# Fitting a nanobody to an acidic site on a DUF86 protein

An acidic protein surface poses a chemical problem: its carboxylates are well served by water, and a binder that covers them must offer something in return. The site here, on a DUF86 domain-containing protein from Eggerthellaceae, mixes such groups with nonpolar side chains across helices and loops. All structures and outcomes that follow reflect a prediction model's view of the interface, and none is a laboratory measurement.

The target, possibly one domain of the full protein: MSALSTRDASILEGIVSNCNSIEDRIERHRVDRTVFIKQADLREMLLFPLIQIGELANHLSEQALATYDDIPWSDIVGMRHMIVHGYGTIDTTWAWTTIAQDVPELKRLCSSILEGR

The starting nanobody (VHH), numbered sequentially rather than by an antibody scheme: QVQLVESGGGLVQAGDSLRLSCAASGLTIRKYALGWFRQAPGREREFVASISPLGGTLYGTDSVKGRFAISRDNAKNTMYLQMNSLKPEDTAVYYCAASKNSYDYDEYDYWGQGTQVTVSS

This is the structural model for those sequences.
Amino acid sequence: MSALSTRDASILEGIVSNCNSIEDRIERHRVDRTVFIKQADLREMLLFPLIQIGELANHLSEQALATYDDIPWSDIVGMRHMIVHGYGTIDTTWAWTTIAQDVPELKRLCSSILEGR
Amino acid sequence: QVQLVESGGGLVQAGDSLRLSCAASGLTIRKYALGWFRQAPGREREFVASISPLGGTLYGTDSVKGRFAISRDNAKNTMYLQMNSLKPEDTAVYYCAASKNSYDYDEYDYWGQGTQVTVSS
Repeated sequence: MSALSTRDASILEGIVSNCNSIEDRIERHRVDRTVFIKQADLREMLLFPLIQIGELANHLSEQALATYDDIPWSDIVGMRHMIVHGYGTIDTTWAWTTIAQDVPELKRLCSSILEGR
Repeated sequence: QVQLVESGGGLVQAGDSLRLSCAASGLTIRKYALGWFRQAPGREREFVASISPLGGTLYGTDSVKGRFAISRDNAKNTMYLQMNSLKPEDTAVYYCAASKNSYDYDEYDYWGQGTQVTVSS
């Protein structure tokens, strides 16, 4: 309960907001795996909020990282580095799996933390 | 030291099911990307399935996706591959693997020794 600072809660809210943006954009633009792989414009509009999620996770306090260590925070931060550094070589199938399957689970986990505060 | 050990292989008939297990020691699978690969005689090792730390799954072909299911049990430090509707072309040595970097899916750092699956017609 008291382990979550106001700043960390704001960061988690930002992560959830970006997850919501991804899900909304997928629905509105009817993005599936094939569209994501073939259409760079639609791919980029989903990758940007994913970069934001990694950036936000990078600013979580050590206390938050330790308390909620069932979430792979270091991998989430590393995801941003892979997208930004290796954009031209990013595997679009892997990226789609992350967006379509991991983002909803990350949203669920972060929302659960926020609800329990 | 890190060790991955596959089990559950064997000889089965076409149409049967098998569940492969991959027990890990020396690492905690919870934060690793995990995968299954297979290699038939005279062929290159091929990707079968992977699962991310958050549970996202990827399958090598649509045929595998419709028949195989990868899963993980972090409490038992074990990964599974449920193989249904087996076909003779699924005959291979199956390997489990783990990657330290969950976003580098082509580079698995730890590999098991393999378990044989043979599907007779």

Initially, the binder's CDR1 meets the target's Asp69 and Asp70. CDR2 lies against target Pro72, Gln101, Asp102 and Glu105, while CDR3 reaches target Asp75, Met79, Asp91 and Trp94. Every change is made in the binder and compared with the current lead, the best design so far, and only improvements are carried forward.

## Step 1: Thr57Glu and Tyr103Phe

The Thr57Glu, Tyr103Phe variant is predicted to be much less able to bind. In the current lead, CDR2's Thr57 hydrogen-bonds to target Gln101 through backbone and side chain, and CDR3's Tyr103 rests against target Asp75, Met79 and Trp94. The variant cannot be placed reliably. Either the acid added near target Asp102 or the lost tyrosine hydroxyl could be responsible.

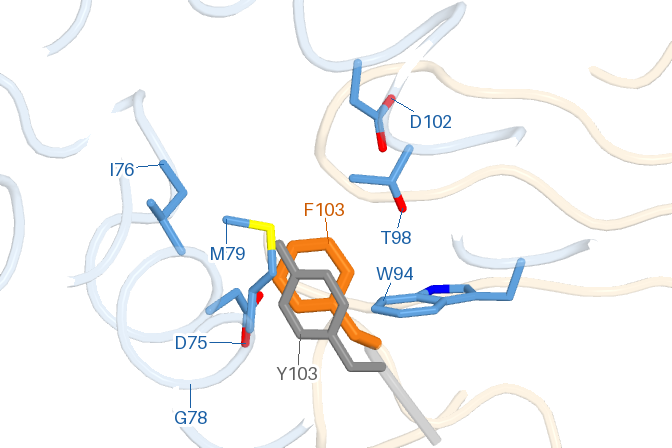
Tyr103Phe laid onto the earlier pose near target Asp75, Met79 and Trp94, with the old side chain gray, the new one orange and target residues blue. Dashes in these pictures mark polar contacts in a single prediction; some don't hold up in repeat predictions, and the text doesn't count them.

## Step 2: Arg30Pro

Relative to the current lead, Arg30Pro is expected to disfavor complex formation. Arg30 in CDR1 hydrogen-bonds to the backbone of target Asp69 and lies against Asp70; with proline, the docking becomes uncertain. Proline removes a positive charge beside an acidic loop and constrains the backbone, and either may matter.

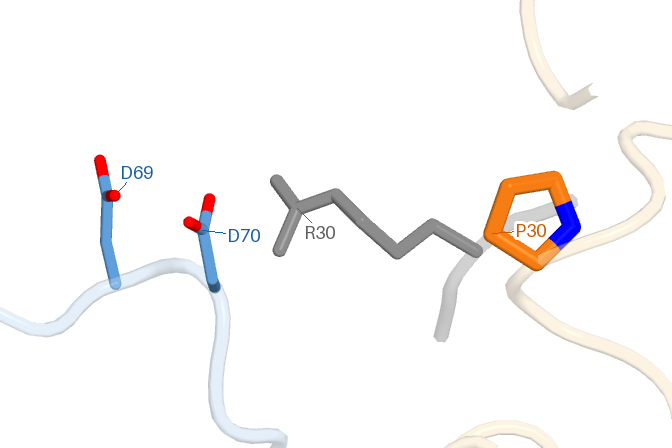
Arg30Pro with target Asp69 and Asp70.

## Step 3: Ser52Phe

For Ser52Phe, the predicted outcome is a loss of affinity. This CDR2 serine hydrogen-bonds to target Asp102, whereas phenylalanine leans on target Trp94 and Thr97. Binder Tyr103 also picks up target Gly78. The added nonpolar contact apparently does not pay for depriving a carboxylate of its partner.

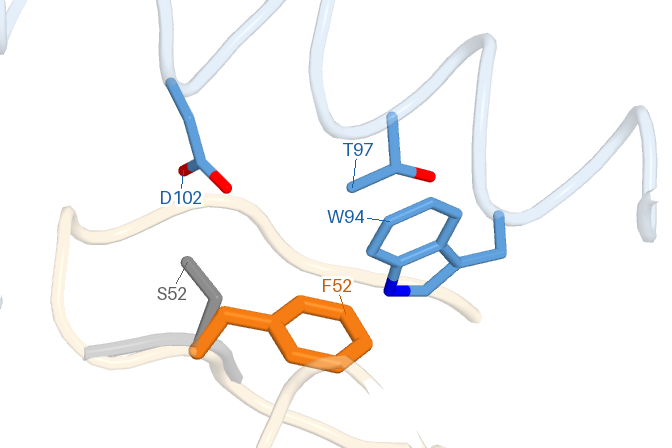
Ser52Phe with target Trp94, Thr97 and Asp102.

## Step 4: Thr57Met and Tyr103Ser

The thing to know about Thr57Met with Tyr103Ser is that it weakens the modelled interaction. Both positions give up their contacts: methionine only grazes target Ala100 and Gln101, and serine brushes target Thr97 and Gln101.

The binder shifts, bringing its Ser50 and Ser52 to target Gln101 and its Leu54 to target Leu106. In exchange, binder Pro53 leaves target Pro72, and the hydrogen bonds from binder Gly56 to target Asp102 and binder Ser102 to target Asp75 break. One or both original side chains probably help hold the pose.

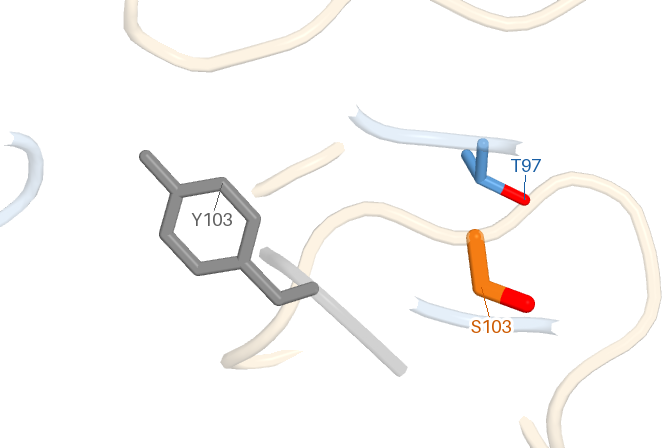
Tyr103Ser near target Thr97, with the old binder laid onto the new pose.

## Step 5: Glu107Tyr

My read on Glu107Tyr is a gain in predicted affinity, and it becomes the current lead. Neither side chain at this CDR3 position touches the target consistently, so direct contacts do not explain the result. Nearby, binder Ser102 gains a backbone hydrogen bond to target Asp75, and binder Tyr103 reaches target Gly78. The loop may settle differently, or shedding a negative charge may ease the approach to an acidic surface.

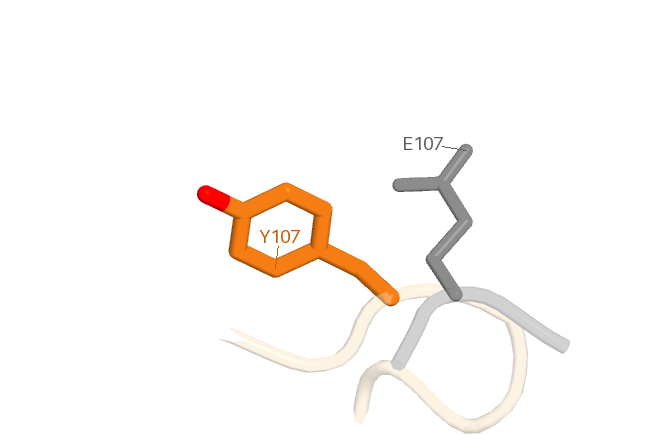
Glu107Tyr, with no target residue close enough to be drawn.

## Step 6: Leu58Val and Asn101Gln

After Leu58Val and Asn101Gln, the binder is predicted to hold the target more tightly, and both changes join the current lead. In CDR2, leucine touches target Thr93, while the shorter, branched valine meets both Thr93 and Thr97. In CDR3, glutamine skims target Asp75 just as asparagine does. Valine may fit the threonine methyl groups better, but neither change is tested alone, so the credit stays with the pair.

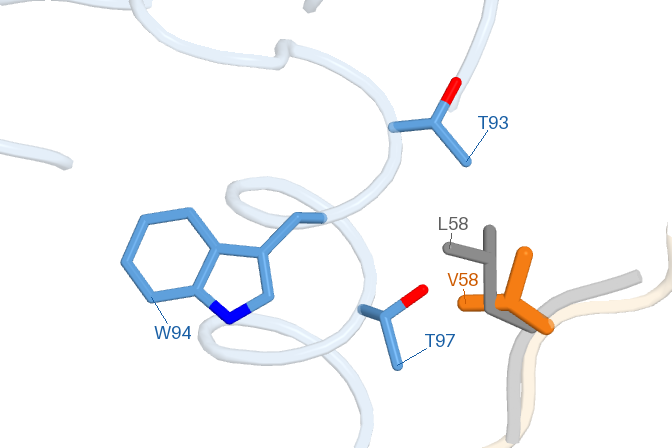
Leu58Val with target Thr93, Trp94 and Thr97.

## Step 7: Ser52Ile and Pro53Arg

The Ser52Ile, Pro53Arg variant is expected to be far less able to bind. It gives up both the serine hydroxyl that serves target Asp102 and the CDR2 proline ring that sits against target Pro72, and no dependable complex emerges. Isoleucine has no side-chain donor, and arginine is long and charged where the contact is compact and nonpolar, so either could contribute.

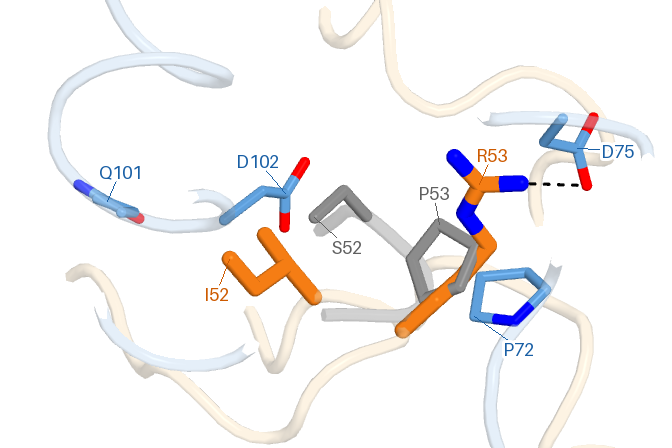
Ser52Ile and Pro53Arg with target Pro72, Asp75, Gln101 and Asp102.

## Step 8: Leu54Ser and Tyr103Leu

Relative to the current lead, Leu54Ser with Tyr103Leu strongly disfavors complex formation in the prediction. CDR2's Leu54 covers target Pro72, Asp102 and Glu105, while binder Tyr103 by now spans target Asp75, Gly78, Met79, Met82 and Trp94. With both made smaller, the binder's position is unresolved. Lost packing surface is a plausible cause, though I cannot divide it between the two.

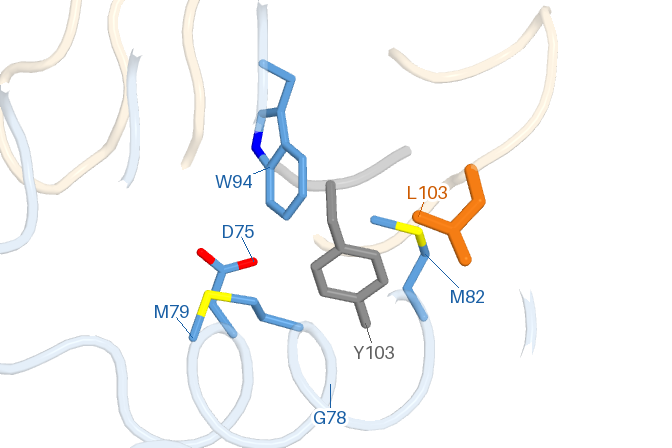
Tyr103Leu laid onto the earlier pose, with target Asp75, Gly78, Met79, Met82 and Trp94.

## Step 9: Gly56Asn and Ser102Arg

Gly56Asn with Ser102Arg brings a large predicted loss of affinity. The backbone of CDR2's Gly56 hydrogen-bonds to target Asp102. CDR3's Ser102 bonds to target Asp75 and Trp94 through its backbone, and to Asp75 through its hydroxyl too. The variant has no convincing placement. Backbone bonds require close approach, which either larger side chain might obstruct.

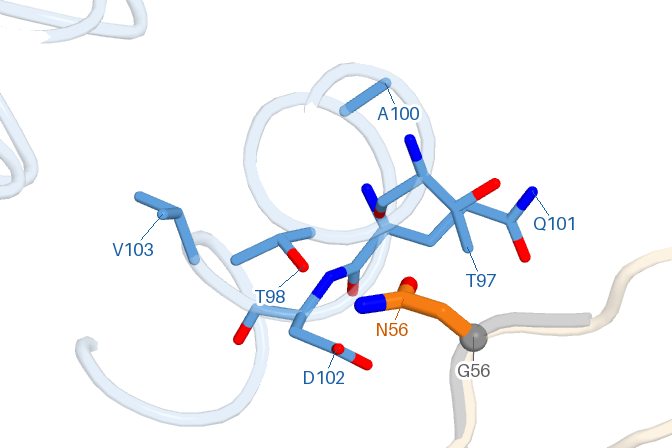
Gly56Asn laid onto the earlier pose, with target Thr97, Gln101 and Asp102.

## Step 10: Gly56Ser

The main point about Gly56Ser is that it greatly weakens the computed interaction. Serine could in principle keep glycine's backbone bond to target Asp102, yet the model no longer docks the binder with any certainty. I infer that there is no room for a side chain, or that the turn needs backbone angles that glycine adopts most easily.

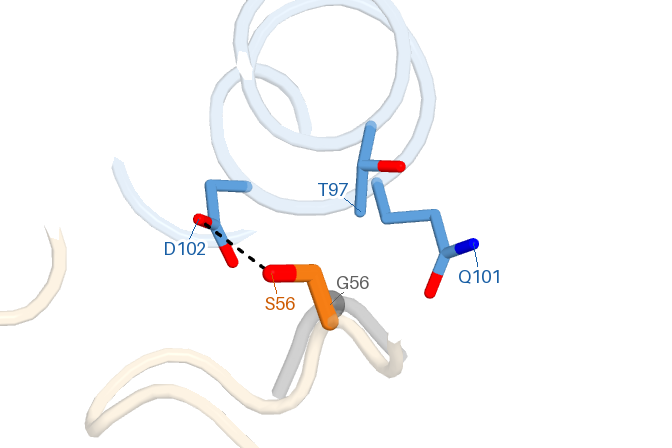
Gly56Ser with target Thr97, Gln101 and Asp102.

## Step 11: Gly55Glu

I read Gly55Glu as a large drop in predicted affinity. This CDR2 glycine makes only glancing contact with target Gln101 and Asp102, but with glutamate the binding mode is ill defined. Repulsion from target Asp102 or strain in the turn could explain it. A residue with little contact is not necessarily free to change.

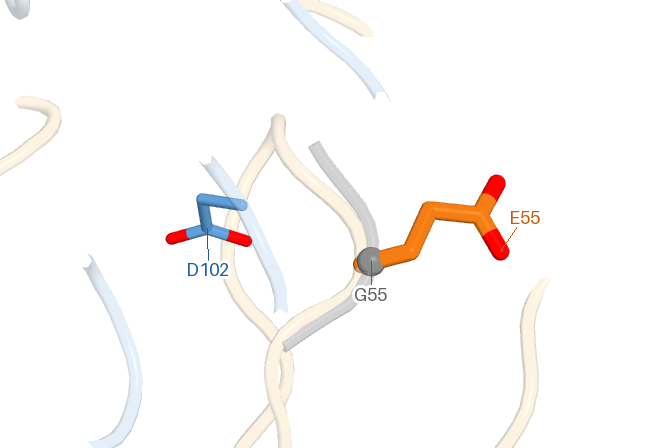
Gly55Glu laid onto the earlier pose beside target Asp102.

## Step 12: Tyr105Gln

After Tyr105Gln, the binder is expected to hold on much more loosely. In the current lead, this CDR3 tyrosine both hydrogen-bonds to target Asp91 and rests against it. The glutamine variant yields no trustworthy arrangement. Its amide can donate hydrogen bonds, but being shorter and neutral, it may fail to engage that carboxylate.

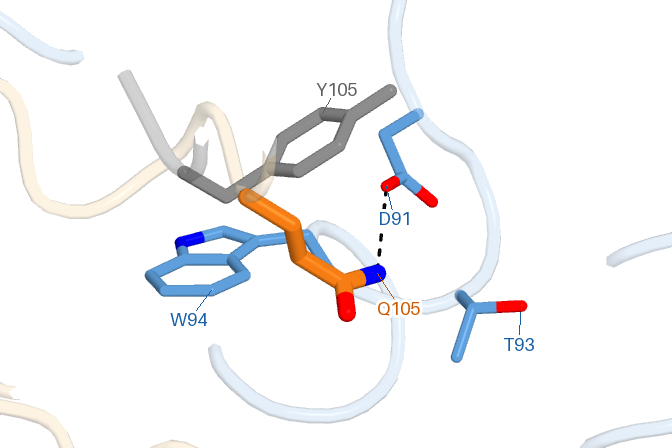
Tyr105Gln with target Asp91, Thr93 and Trp94.

## Step 13: Ser102Met and Tyr105Lys

The Ser102Met, Tyr105Lys variant is predicted to be less able to bind. Lysine trades tyrosine's hydrogen bond for a salt bridge with target Asp91 and lies along target Trp94. Methionine merely touches target Asp75, without serine's hydrogen bonds to Asp75 and Trp94. Their loss may outweigh a reasonable charge pairing, but the two effects are not separated.

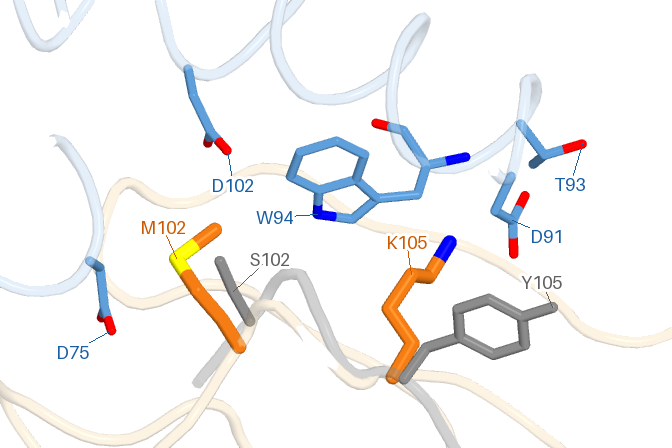
Ser102Met and Tyr105Lys with target Asp75, Asp91 and Trp94.

## Step 14: Gly56Pro

Compared with the current lead, Gly56Pro is computed to disfavor complex formation heavily, and the docked geometry is left in doubt. Proline lacks the backbone NH that glycine can offer target Asp102, and its ring restricts the turn. Together with the serine and asparagine variants, this suggests a requirement for glycine itself.

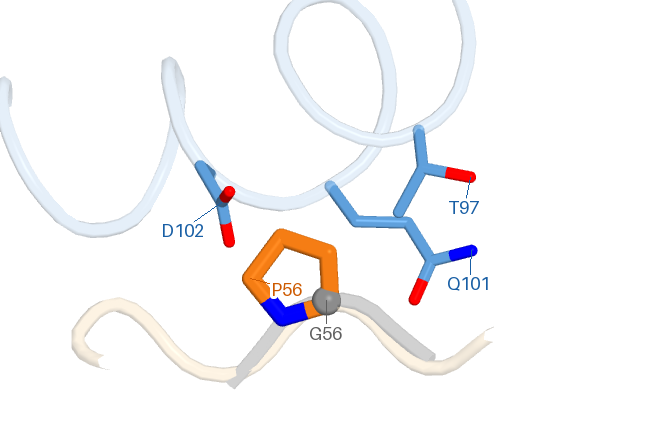
Gly56Pro laid onto the earlier pose, with target Thr97, Gln101 and Asp102.

## Step 15: Tyr105Arg

For Tyr105Arg, the prediction is a gain of affinity, and the change enters the current lead. A salt bridge with target Asp91 replaces tyrosine's hydrogen bond and packing. Arginine probably offers the reach and charge that glutamine lacks. Lysine forms a salt bridge too, but it is tested only alongside Ser102Met, so the two basic residues cannot be ranked fairly.

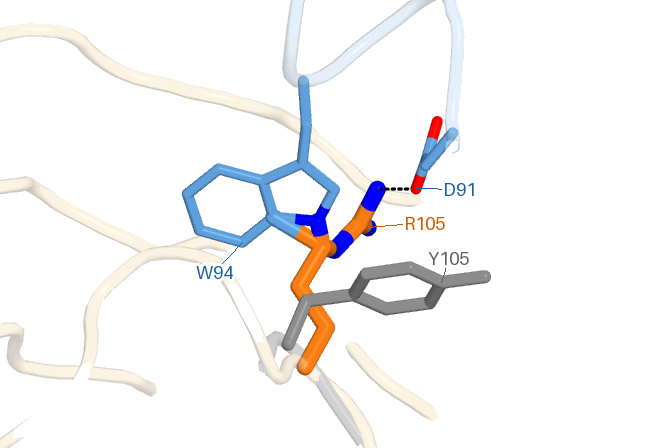
Tyr105Arg with target Asp91 and Trp94.

## Step 16: Pro53Ile

What matters about Pro53Ile is that it sharply weakens the predicted interaction. Binder Pro53 nestles against target Pro72, and with isoleucine the model cannot settle on a complex. Nonpolar character alone seems insufficient; proline's compact shape, or its hold on the CDR2 backbone, is probably needed.

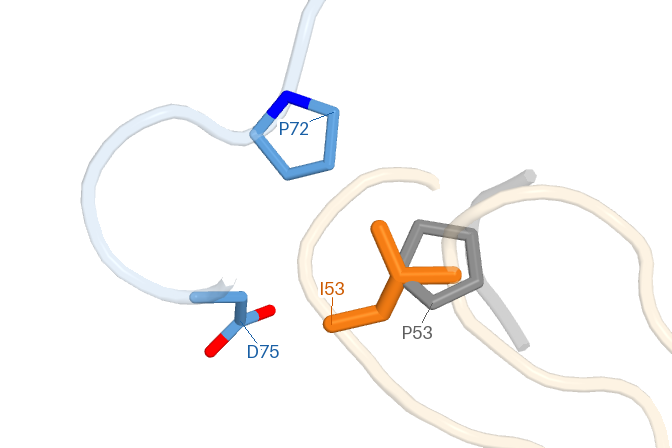
Pro53Ile with target Pro72 and Asp75.

## Step 17: Pro53Arg and Thr57Glu

My reading of Pro53Arg with Thr57Glu is a large loss in expected affinity. The replaced residues supply the contact with target Pro72 and, at this stage, a backbone hydrogen bond to target Gln101. No reliable structure results. Each change also appears in an earlier pair with a similar outcome, but neither is isolated. The isoleucine result suggests that losing the proline could suffice.

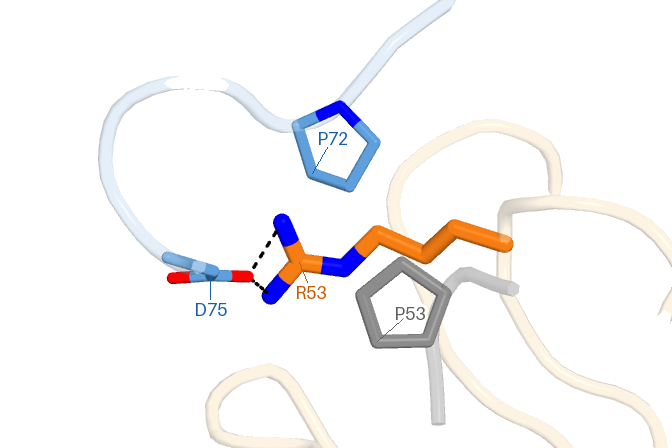
Pro53Arg with target Pro72 and Asp75.

## Step 18: Ser52Lys

With Ser52Lys, the binder's modelled hold on the target is looser. In place of serine's hydrogen bond, lysine forms a salt bridge with target Asp102, hydrogen-bonds to target Thr98 and the Trp94 backbone, and lies against Trp94. Those contacts look attractive and do not explain the loss. Since the phenylalanine and isoleucine variants also fare worse, I suspect a cramped position, where burying a charge may cost more still.

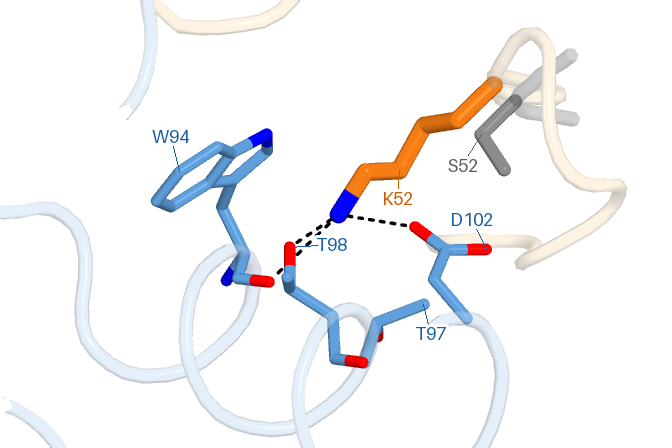
Ser52Lys with target Trp94, Thr97, Thr98 and Asp102.

## Step 19: Thr57Pro

The Thr57Pro variant is predicted to be much less able to bind. Binder Thr57 meets target Gln101 through a backbone hydrogen bond, and with proline the binder's placement is doubtful. Removing the backbone NH or reshaping CDR2 could disrupt that bond. The glutamate and methionine variants also lose ground, albeit in pairs, so threonine's side chain may matter as well.

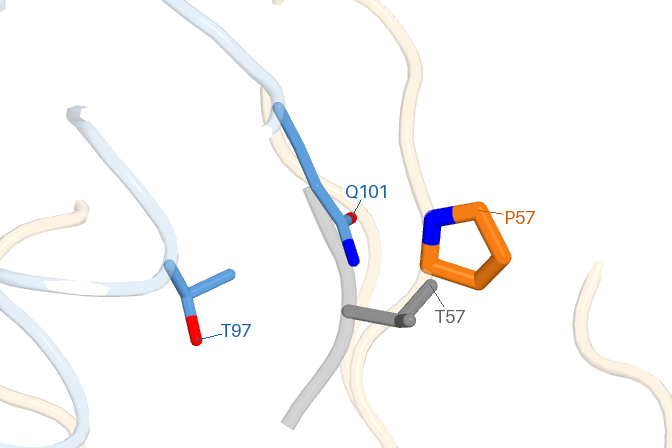
Thr57Pro with target Thr97 and Gln101.

## The resulting design

The best design overall comes from step 15 and carries Leu58Val, Asn101Gln, Tyr105Arg and Glu107Tyr. It is predicted to bind far better than the starting nanobody, with a confidently modelled interface.

Its sequence: QVQLVESGGGLVQAGDSLRLSCAASGLTIRKYALGWFRQAPGREREFVASISPLGGTVYGTDSVKGRFAISRDNAKNTMYLQMNSLKPEDTAVYYCAASKQSYDRDYYDYWGQGTQVTVSS

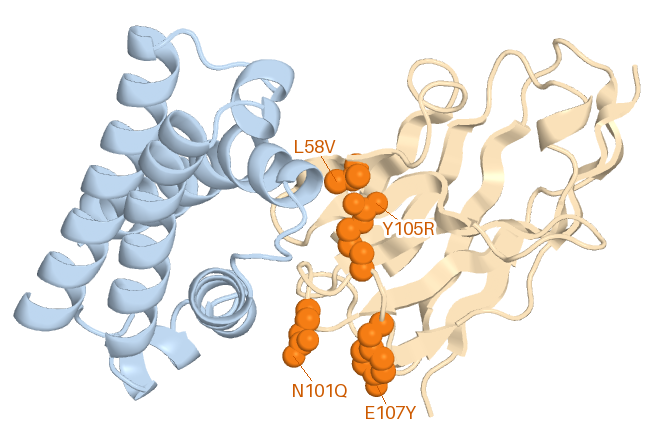
The final complex, with the target pale blue, the binder pale orange and side chains that differ from the start as orange spheres.

## What this target wants from a binder

The predictions favor positive charge at the target's acidic loops. Binder Arg30 ends up in a salt bridge with target Asp70, binder Lys31 hydrogen-bonds to the target Asp69 backbone, and binder Arg105 pairs with target Asp91. The helical carboxylates appear to prefer small hydrogen-bond donors: binder Ser52 and the Gly56 backbone for target Asp102, and binder Ser102 for target Asp75.

CDR2 seems to need its shape preserved, with Pro53 against target Pro72, glycines at 55 and 56, and the Thr57 backbone available to target Gln101. Further packing comes from binder Leu54 over target Pro72, Asp102 and Glu105, binder Val58 on target Thr97, and binder Tyr103 across target Gly78, Met79 and Met82. These nonpolar and aromatic side chains look worth keeping, though their positions are only ever changed in pairs.

The predictions argue against bulk at binder position 52, side chains on those glycines, proline at 30 or 57, and glutamine at 105. They favor tyrosine over glutamate at 107, even without direct contact. Framework Lys65 remains near the like charge of target Arg33, an untested liability. Positive charge is not favored everywhere: even on this acidic surface, it appears to help only where there is room for it.